# Reshaping an antibody interface on TBCE

An arginine stood out at this site on the tubulin-folding protein TBCE, a positive charge in a loop otherwise rich in glutamate. An antibody Fv was modelled against that loop and a nearby aromatic helix. Every complex described here was computed, and every binding outcome was predicted from those structures rather than measured.

The amniote target, possibly a single domain: GSSGSSGQLLTLKIKCSNQPERQILEKQLPDSMTVQKVKGLLSRLLKVPVSELLLSYESSKMPGREIELENDLQPLQFYSVENGDCLLVRWSGPSSG

The starting Fv: VH: QVQLTESGPGLVAPSQSLSITCTVSGFSLTHYLMHWVRQPPGKGLEWLVVIWLKGYKDYNSALKSRLSISKDNSKSQVFLKMNSLQTDDTAMYYCARGTSMKYWGQGTTLTVSS VL: DIELTQSPATLSVTPGDSVSLSCRASQSVRSNLHWYQQKSHESPRLLIKYASFLESGIPSRFSGSGSGTDFTLSINSVETEDFGMYFCQQTGSKVFTFGGGTKLEIK

A model of the two together, with the target as the first chain:
């Protein structure tokens, strides 16, 4: 691949950590994709406003440990998200008020 | 606004147990991981334990046998328990939120003295 | 566990000087390294997250660099309010650790 910042395609599992019945299947996302753009994709898929979405990832090497994707402007690579990791999405949903 | 407030006993005798509580406001404990960190007088920061979003826990390896952490999401409280206290457990005890710890409580002092 | 070694232990400077503080990890933490300032009688304050990203509200004279095992916090033109302790912290493994700290003090 290229030198890392714009060329690597990650295969990621995407799951709803607080609504497990709403599984989102695997997606291929470039590691240069920002958290903000990932939230935009998920907002459209889940019909939840971007402002209500919280993202974490779970490394395949550390199961059960959800590491927060705290800065929307940073790419997935910045957080060391790797091929095979799981993106976890949470939200209050339409009923959060 | 995000707030974290620690409360604890202040002074305890050696061999006793510590119980301290972090009460949070402005966010849900189901959305953020939480830590306990301590600082002995005049010394550096020592990470103690994290409780992850789903309740999984990881501990400072040297202290694991004496520590437990739990939380009550509905009460917005995180609890630290430490057994078999010794004088070198004297420290300021902080709770903190997040992978990078942006939000900290003001801390609660524990003195272990006979 | 991943050890973090901070150097120097103490750095004595005059306001206006520019300084660099070092944090070295015993194994790679990639970019999972954060910097905190702590003034006397205060809680730690997050300065830099993920090696190089300035936390909101922190003055631009602070910057961070590095990846893997070697990390640097730089303060361009130290101000009087910058004196205090500085700690690095890694989150690249499930057991988090802090460095031993660097004291920045007035010369």
């Amino acid at each position: 691949g290229s030198s890392g910042s714009s060329g690597q395609l990650l295969t990621l599992k995407i799951k709803c950590s607080n609504q497990p019945e709403r599984q989102i299947l695997e997606k291929q996302l470039p590691d240069s994709m920002t958290v903000q753009k990932v939230k935009g994709l998920l907002s459209r898929l889940l019909k939840v406003p971007v402002s209500e979405l919280l993202l974490s990832y779970e490394s395949s090497k550390m199961p059960g440990r959800e590491i927060e994707l705290e800065n929307d402007l940073q790419p997935l690579q910045f957080y060391s998200v790797e091929n095979g990791d799981c993106l976890l999405v949470r939200w209050s949903g339409p009923s959060s008020g | 606004q995000v707030q974290l407030t620690e409360s604890g006993p202040g002074l305890v005798a050696p061999s006793q147990s510590l119980s301290i509580t972090c009460t949070v406001s402005g966010f849900s404990l189901t959305h953020y991981l939480m830590h306990w960190v301590r600082q002995p007088p005049g010394k550096g920061l020592e990470w103690l334990v994290v409780i992850w979003l789903k309740g999984y826990k990881d501990y400072n390896s040297a202290l694991k046998s004496r520590l437990s952490i739990s939380k009550d999401n509905s009460k917005s409280q995180v609890f630290l328990k430490m057994n078999s206290l010794q004088t070198d457990d004297t420290a300021m005890y902080y709770c903190a939120r997040g992978t990078s710890m942006k939000y900290w409580g003001q801390g609660t002092t524990l003195t272990v003295s006979s | 566990d991943i050890e973090l070694t901070q150097s120097p232990a103490t750095l004595s400077v005059t306001p206006g000087d520019s300084v660099s503080l070092s944090c070295r990890a015993s194994q790679s933490v990639r970019s999972n390294l954060h910097w905190y300032q702590q003034k006397s009688h205060e809680s730690p304050r997050l300065l830099i997250k993920y090696a190089s990203f300035l936390e909101s509200g922190i003055p631009s004279r602070f910057s961070g660099s590095g990846s893997g095992t070697d990390f640097t916090l730089s303060i361009n033109s130290v101000e009087t309010e910058d004196f205090g302790m500085y700690f690095c912290q890694q989150t690249g493994s499930k057991v988090f650790t802090f460095g031993g700290g660097t004291k920045l003090e007035i010369k």

Numbering runs sequentially along each chain. Binder residues carry HC (heavy chain) or LC (light chain), and unlabelled residues belong to the target.

At the start, the target's loop arginine, R65, formed a salt bridge with HC D58 and lay against HC W52, HC Y56 and LC K94. Its acidic neighbours E66, E68 and E70 met the heavy chain, while helix residues F78 and Y79 met LC Y50. Each round modified the best design so far, the incumbent, and was judged against it.

## Round 1: HC L33H + HC L53R + HC Y56E + LC R30H

The predicted verdict on these changes was reduced binding. HC L53 had rested against E66 and R90, HC Y56 had lain on R65, and LC R30 had formed a salt bridge with E82, while HC L33 was peripheral. The variant could not be placed reliably, so the cause remained unclear.

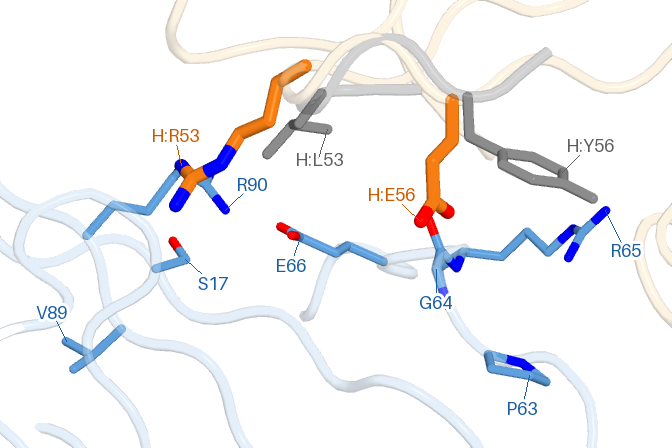
HC L53R + HC Y56E are overlaid on the earlier pose near R65, E66 and R90, with old side chains gray, new ones orange and target residues blue. Each close-up shows one of several predicted models, with close polar atoms joined by dashes; the description keeps to bonds found in a majority of the models.

## Round 2: HC L33F + HC G98F

This pair was flagged in the prediction as probably far looser than the incumbent. HC L33 had only grazed E66 and E68, and HC G98 had grazed E68. No dependable pose emerged. There may have been too little room for the rings, particularly where glycine had needed no side-chain space.

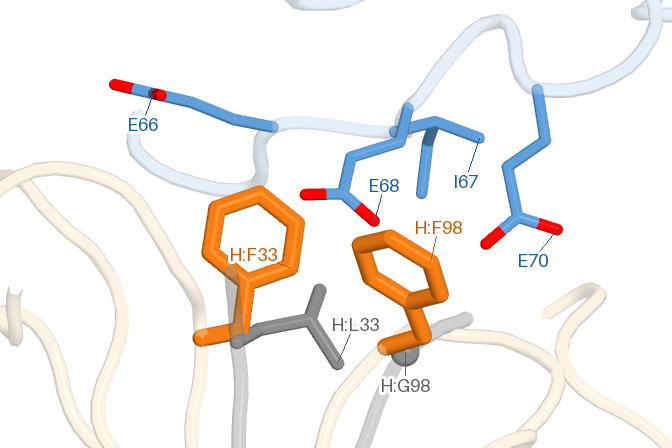
HC L33F + HC G98F are shown with E66, I67, E68 and E70.

## Round 3: HC S100G + LC S31N

With these changes, the binder's predicted affinity fell. HC S100 had hydrogen-bonded to E70 through backbone and side chain, whereas LC S31 had scarcely reached F78 and S80. Glycine removes a hydroxyl and loosens a loop, a plausible cost, but the new contacts were uncertain.

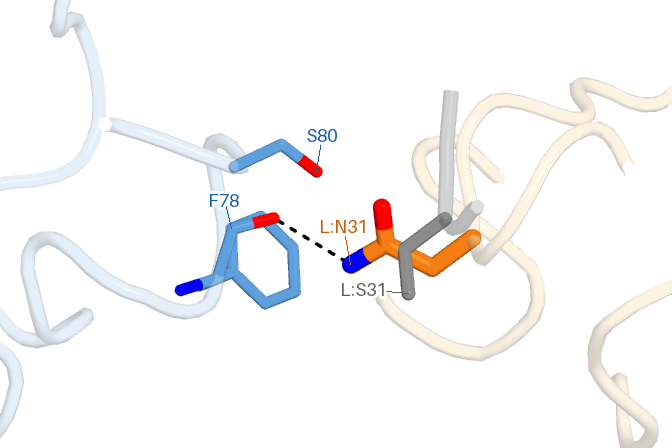
LC S31N is shown with F78 and S80.

## Round 4: HC W52G + HC T99Q

Computed binding strength for this variant seemed far lower than the incumbent's. HC W52 had spread across R65, E66 and I67, and the HC T99 backbone had hydrogen-bonded to E68. Losing the broad indole surface was a likely cause, although the variant had no trustworthy pose and the changes were not separated.

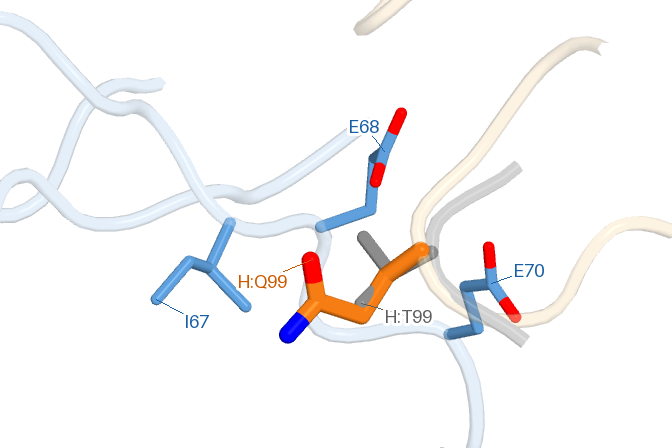
HC T99Q is shown with I67, E68 and E70.

## Round 5: HC W52Q + HC S100N

Set against the incumbent, this variant was predicted to bind far more weakly, and its placement was unresolved. Glutamine offers length but no flat aromatic face, so it probably could not cover R65 to I67 as HC W52 had. HC S100N may also have disturbed hydrogen bonding to E70.

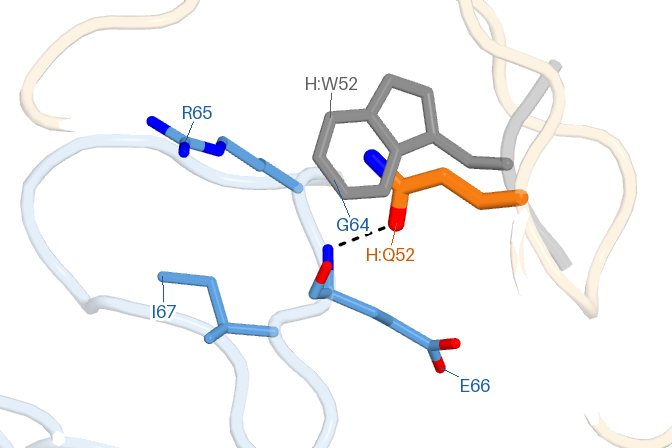
HC W52Q is shown with the target loop from G64 to I67.

## Round 6: HC W52G + HC K54R

These changes led to a large predicted loss of affinity, with no settled pose. HC K54 had formed a salt bridge with E66, and arginine preserved the necessary charge. Every variant lacking HC W52 had fared badly, which suggested, without isolating it, that the tryptophan anchored this loop.

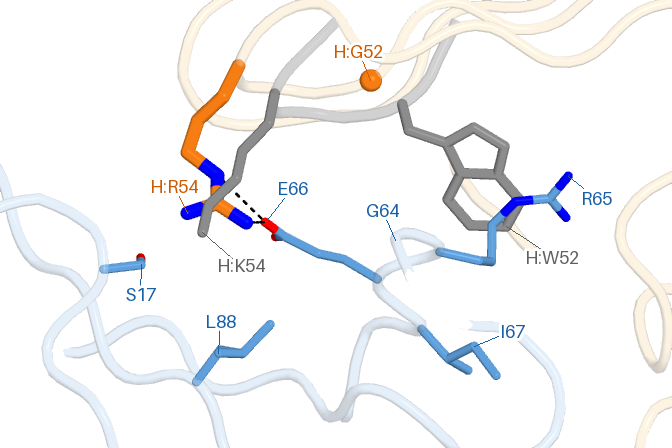
HC W52G + HC K54R are shown with R65, E66, I67 and L88.

## Round 7: HC Y32H + HC L53H + HC Y56H + LC F53Y

The computed verdict on this set was reduced binding. Histidines replaced HC L53 on E66 and R90, HC Y56 on R65, and HC Y32, which had brushed L54 and E68. LC F53, against Q74 and F78, gained a hydroxyl. Without a reliable complex, the contacts offered no explanation, and the starting design stayed in place.

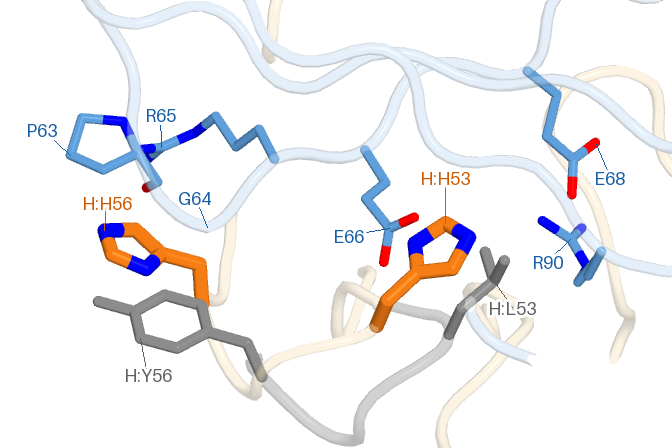
HC L53H + HC Y56H are shown with R65, E66, E68 and R90.

## Round 8: HC Y56F + LC R30K

The prediction marked this pair as probably tighter than the incumbent, and both changes were carried forward. Stripped of its hydroxyl, the ring at HC 56 shifted its contact from R65 to G64, where the absence of a side chain lets a ring approach the backbone.

LC K30 hydrogen-bonded to S80, giving up the arginine's salt bridge with E82 but also its closeness to the like-charged K61. Either altered packing or reduced repulsion could have helped.

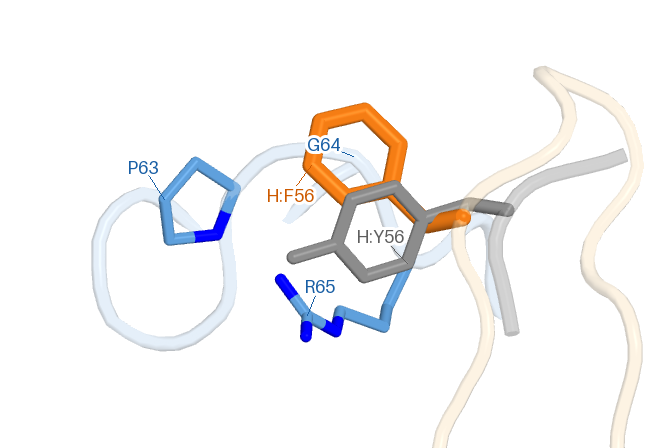
HC Y56F is shown with P63, G64 and R65.

## Round 9: HC F27W + HC L53N

When the binder took these changes, its modelled affinity fell sharply. HC L53 had leaned on R90, while HC F27 had made no lasting target contact. A bulkier residue there might have distorted the first heavy-chain loop, but no credible pose was available to support that inference.

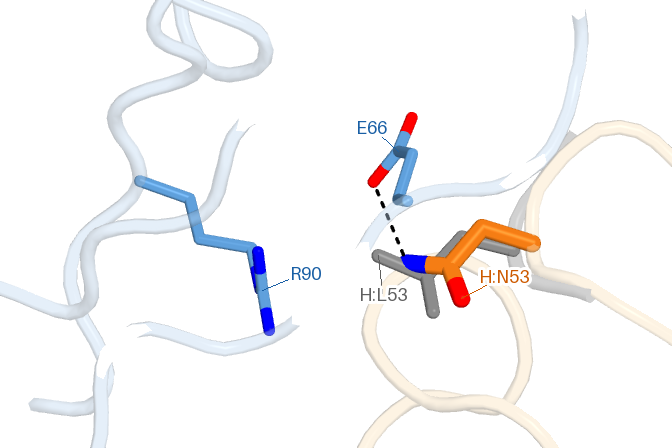
HC L53N is shown with E66 and R90.

## Round 10: HC Y32R + HC S100Q

Predicted binding for this pair appeared far weaker than the incumbent's. HC Y32 had packed against E68, and HC S100 had hydrogen-bonded to E70. An arginine near glutamates looks attractive, yet the variant found no convincing placement. The longer side chains may have fitted poorly despite suitable chemistry.

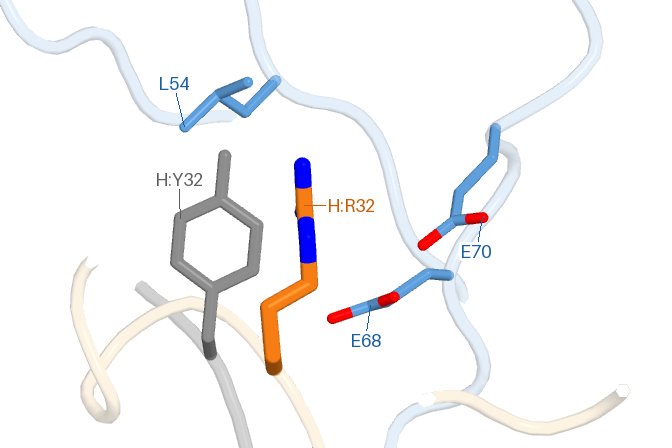
HC Y32R is shown with L54, E68 and E70.

## Round 11: HC F27L + HC K54R + HC D58Y + HC T99S

Compared with the incumbent, this variant was expected to bind far more weakly, and its contacts could not be established. HC K54 had paired with target E58 and E66, HC D58 with R65, and the HC T99 backbone with E68, while HC F27 had no steady partner. Removing the negative charge opposite R65 was one plausible cause among several.

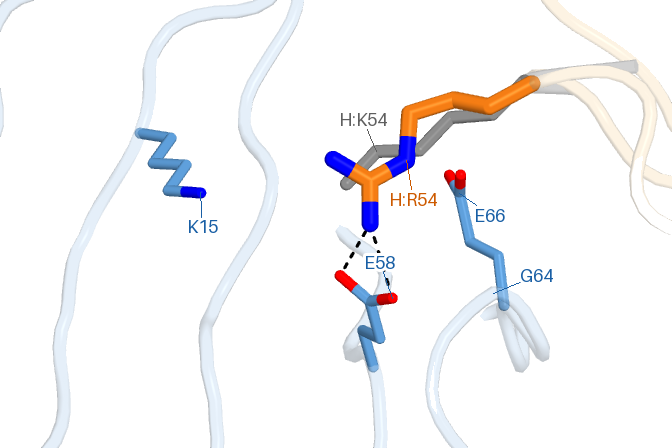
HC K54R is shown with target K15, E58, G64 and E66.

## Round 12: HC M34V + HC K54E + HC K102S + LC K30R

This combination gave a large predicted affinity loss and no reliable pose. HC K54E put a negative charge where lysine had bridged target E58 and E66, so repulsion was a reasonable inference. LC K30 had bonded to S80. HC M34 and HC K102 had lacked steady target contacts, though indirect effects remained possible.

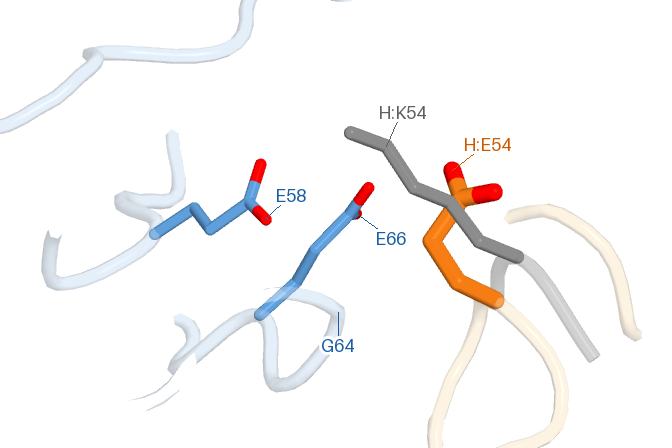
HC K54E is shown with target E58, G64 and E66.

## Round 13: HC L33D + HC L53F

The modelled verdict on this pair was greatly reduced binding. HC L33D introduced an acid where leucine had skirted E66 and E68, and HC L53F enlarged the residue against R90. Repulsion or crowding could have been responsible, but the structure was too uncertain to tell.

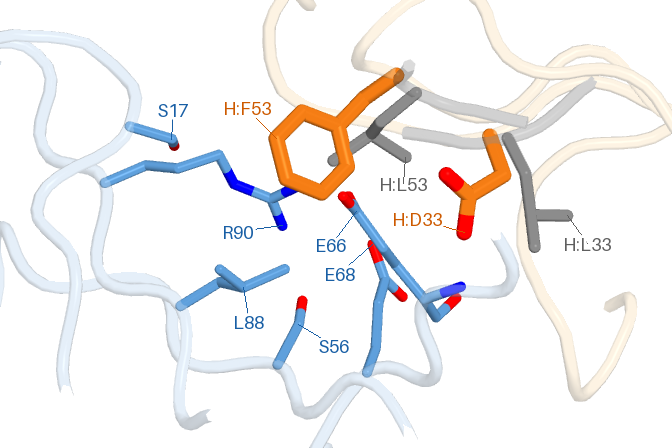
HC L33D + HC L53F are shown with E66, E68, L88 and R90.

## Round 14: HC H31Y + HC L53N + HC T99L + LC S31N

This set was flagged as probably tighter in the prediction, and it became the incumbent. HC N53 exchanged leucine's packing on R90 for contact and a hydrogen bond with E66, a natural partner for an amide. HC L99 met the hydrophobic I67 in place of a backbone bond to E68. LC N31 lay against F78 and hydrogen-bonded to its backbone, where serine had held no steady contact. Elsewhere, LC K49 gained a salt bridge with E70.

There were losses too. HC Y31 kept packing on R90 but lost histidine's backbone bond to it and the contacts with L54 and S92. HC K54 left E66, and HC S100 lost its backbone bond to E70. No single change could take the credit. Still, HC L53N and LC S31N had both appeared in rejected variants, showing that a losing combination need not condemn each member.

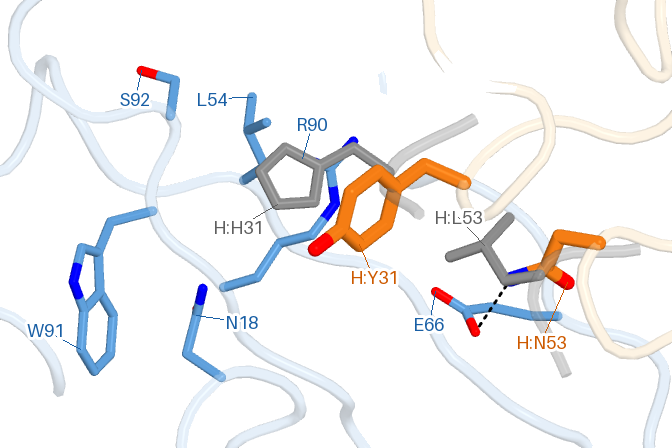
HC H31Y + HC L53N are shown with L54, E66, R90 and S92.

## Round 15: LC N31F + LC K94I

Under these changes, predicted affinity held about steady, and the incumbent was retained. LC F31 still touched F78 but lost the hydrogen bond to its backbone. LC I94 kept lysine's contact with M62 while shedding both packing and charge repulsion at R65. Gains and losses may have cancelled.

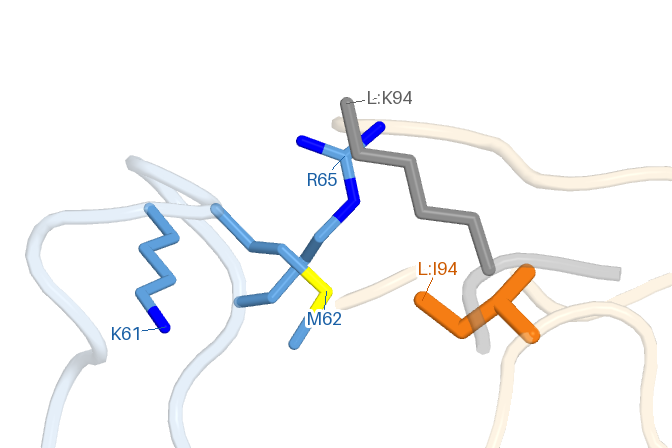
LC K94I is shown with K61, M62 and R65.

## Round 16: HC Y31L + HC K54R

Computed binding strength for this variant seemed lower than the incumbent's. HC L31 stayed against R90 and added a backbone hydrogen bond, while HC R54 kept the salt bridge with target E58 and extended it to E66. These apparently richer contacts did not explain the loss, and neither change was kept.

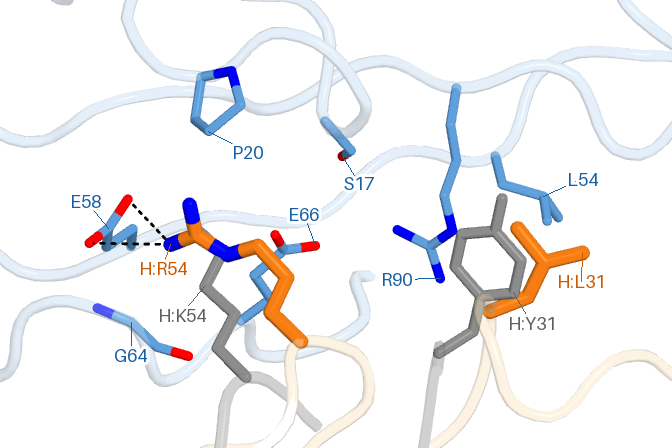
HC Y31L + HC K54R are shown with target L54, E58, E66 and R90.

## Round 17: LC K30R + LC K94F

Against the incumbent, this variant was predicted to bind more tightly, and both changes were kept. Where LC K30 had only brushed S80, arginine hydrogen-bonded to it and to the backbone of Q77 and F78. The starting residue had thus returned with different partners.

LC F94 retained packing on M62 and R65, reached I67, and removed a positive charge beside R65. Unlike isoleucine, the ring relieved that repulsion while keeping the contact, which may have helped, although its effect was not isolated.

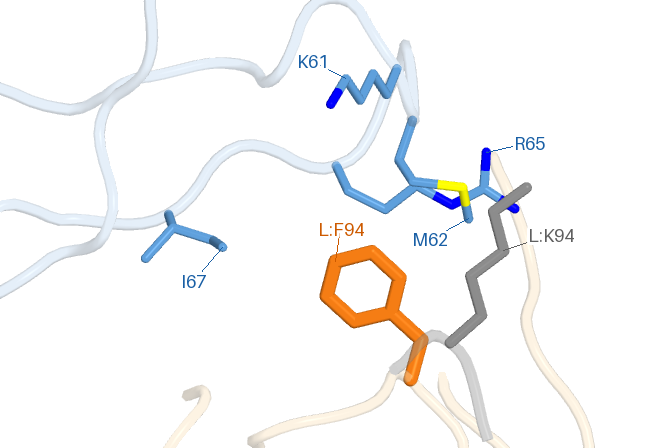
LC K94F is shown with K61, M62, R65 and I67.

## The resulting design

The best design came from round 17: VH: QVQLTESGPGLVAPSQSLSITCTVSGFSLTYYLMHWVRQPPGKGLEWLVVIWNKGFKDYNSALKSRLSISKDNSKSQVFLKMNSLQTDDTAMYYCARGLSMKYWGQGTTLTVSS VL: DIELTQSPATLSVTPGDSVSLSCRASQSVRNNLHWYQQKSHESPRLLIKYASFLESGIPSRFSGSGSGTDFTLSINSVETEDFGMYFCQQTGSFVFTFGGGTKLEIK

It differed from the start by HC H31Y + HC L53N + HC Y56F + HC T99L + LC S31N + LC K94F, and its predicted binding was far better.

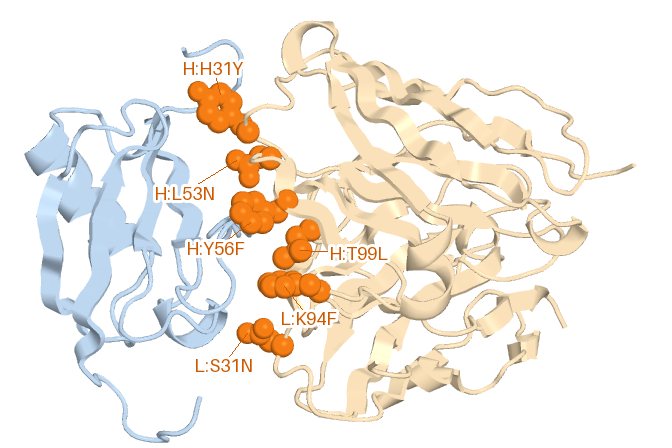
The whole complex is shown with the target pale blue, the binder pale orange and side chains differing from the start as orange spheres.

## What this target wants from a binder

The predictions favored aromatic and hydrophobic cover over the target loop from M62 to I67, supplied by HC W52, HC F56, HC L99 and LC F94. Around it they favored complementary partners: acidic HC D58 for R65, basic HC K54 for target E58, LC K49 for E70, and the HC N53 amide for E66. HC Y31 packed on R90, and HC Y32 hydrogen-bonded to it. At the helix, the preferred design combined the LC Y50 ring on F78 and Y79 with hydrogen-bond donors, LC R30 and LC N31, directed at the target backbone.

Because changes always came in groups, the cautions remained inferences. The predictions disfavored variants that removed HC W52 or HC D58, placed acids at HC 33 or HC 54 near the target's glutamates, or put rings at HC 33 and HC 98. Every variant replacing HC S100 or HC K54 also lost ground, even when arginine preserved the lysine's charge.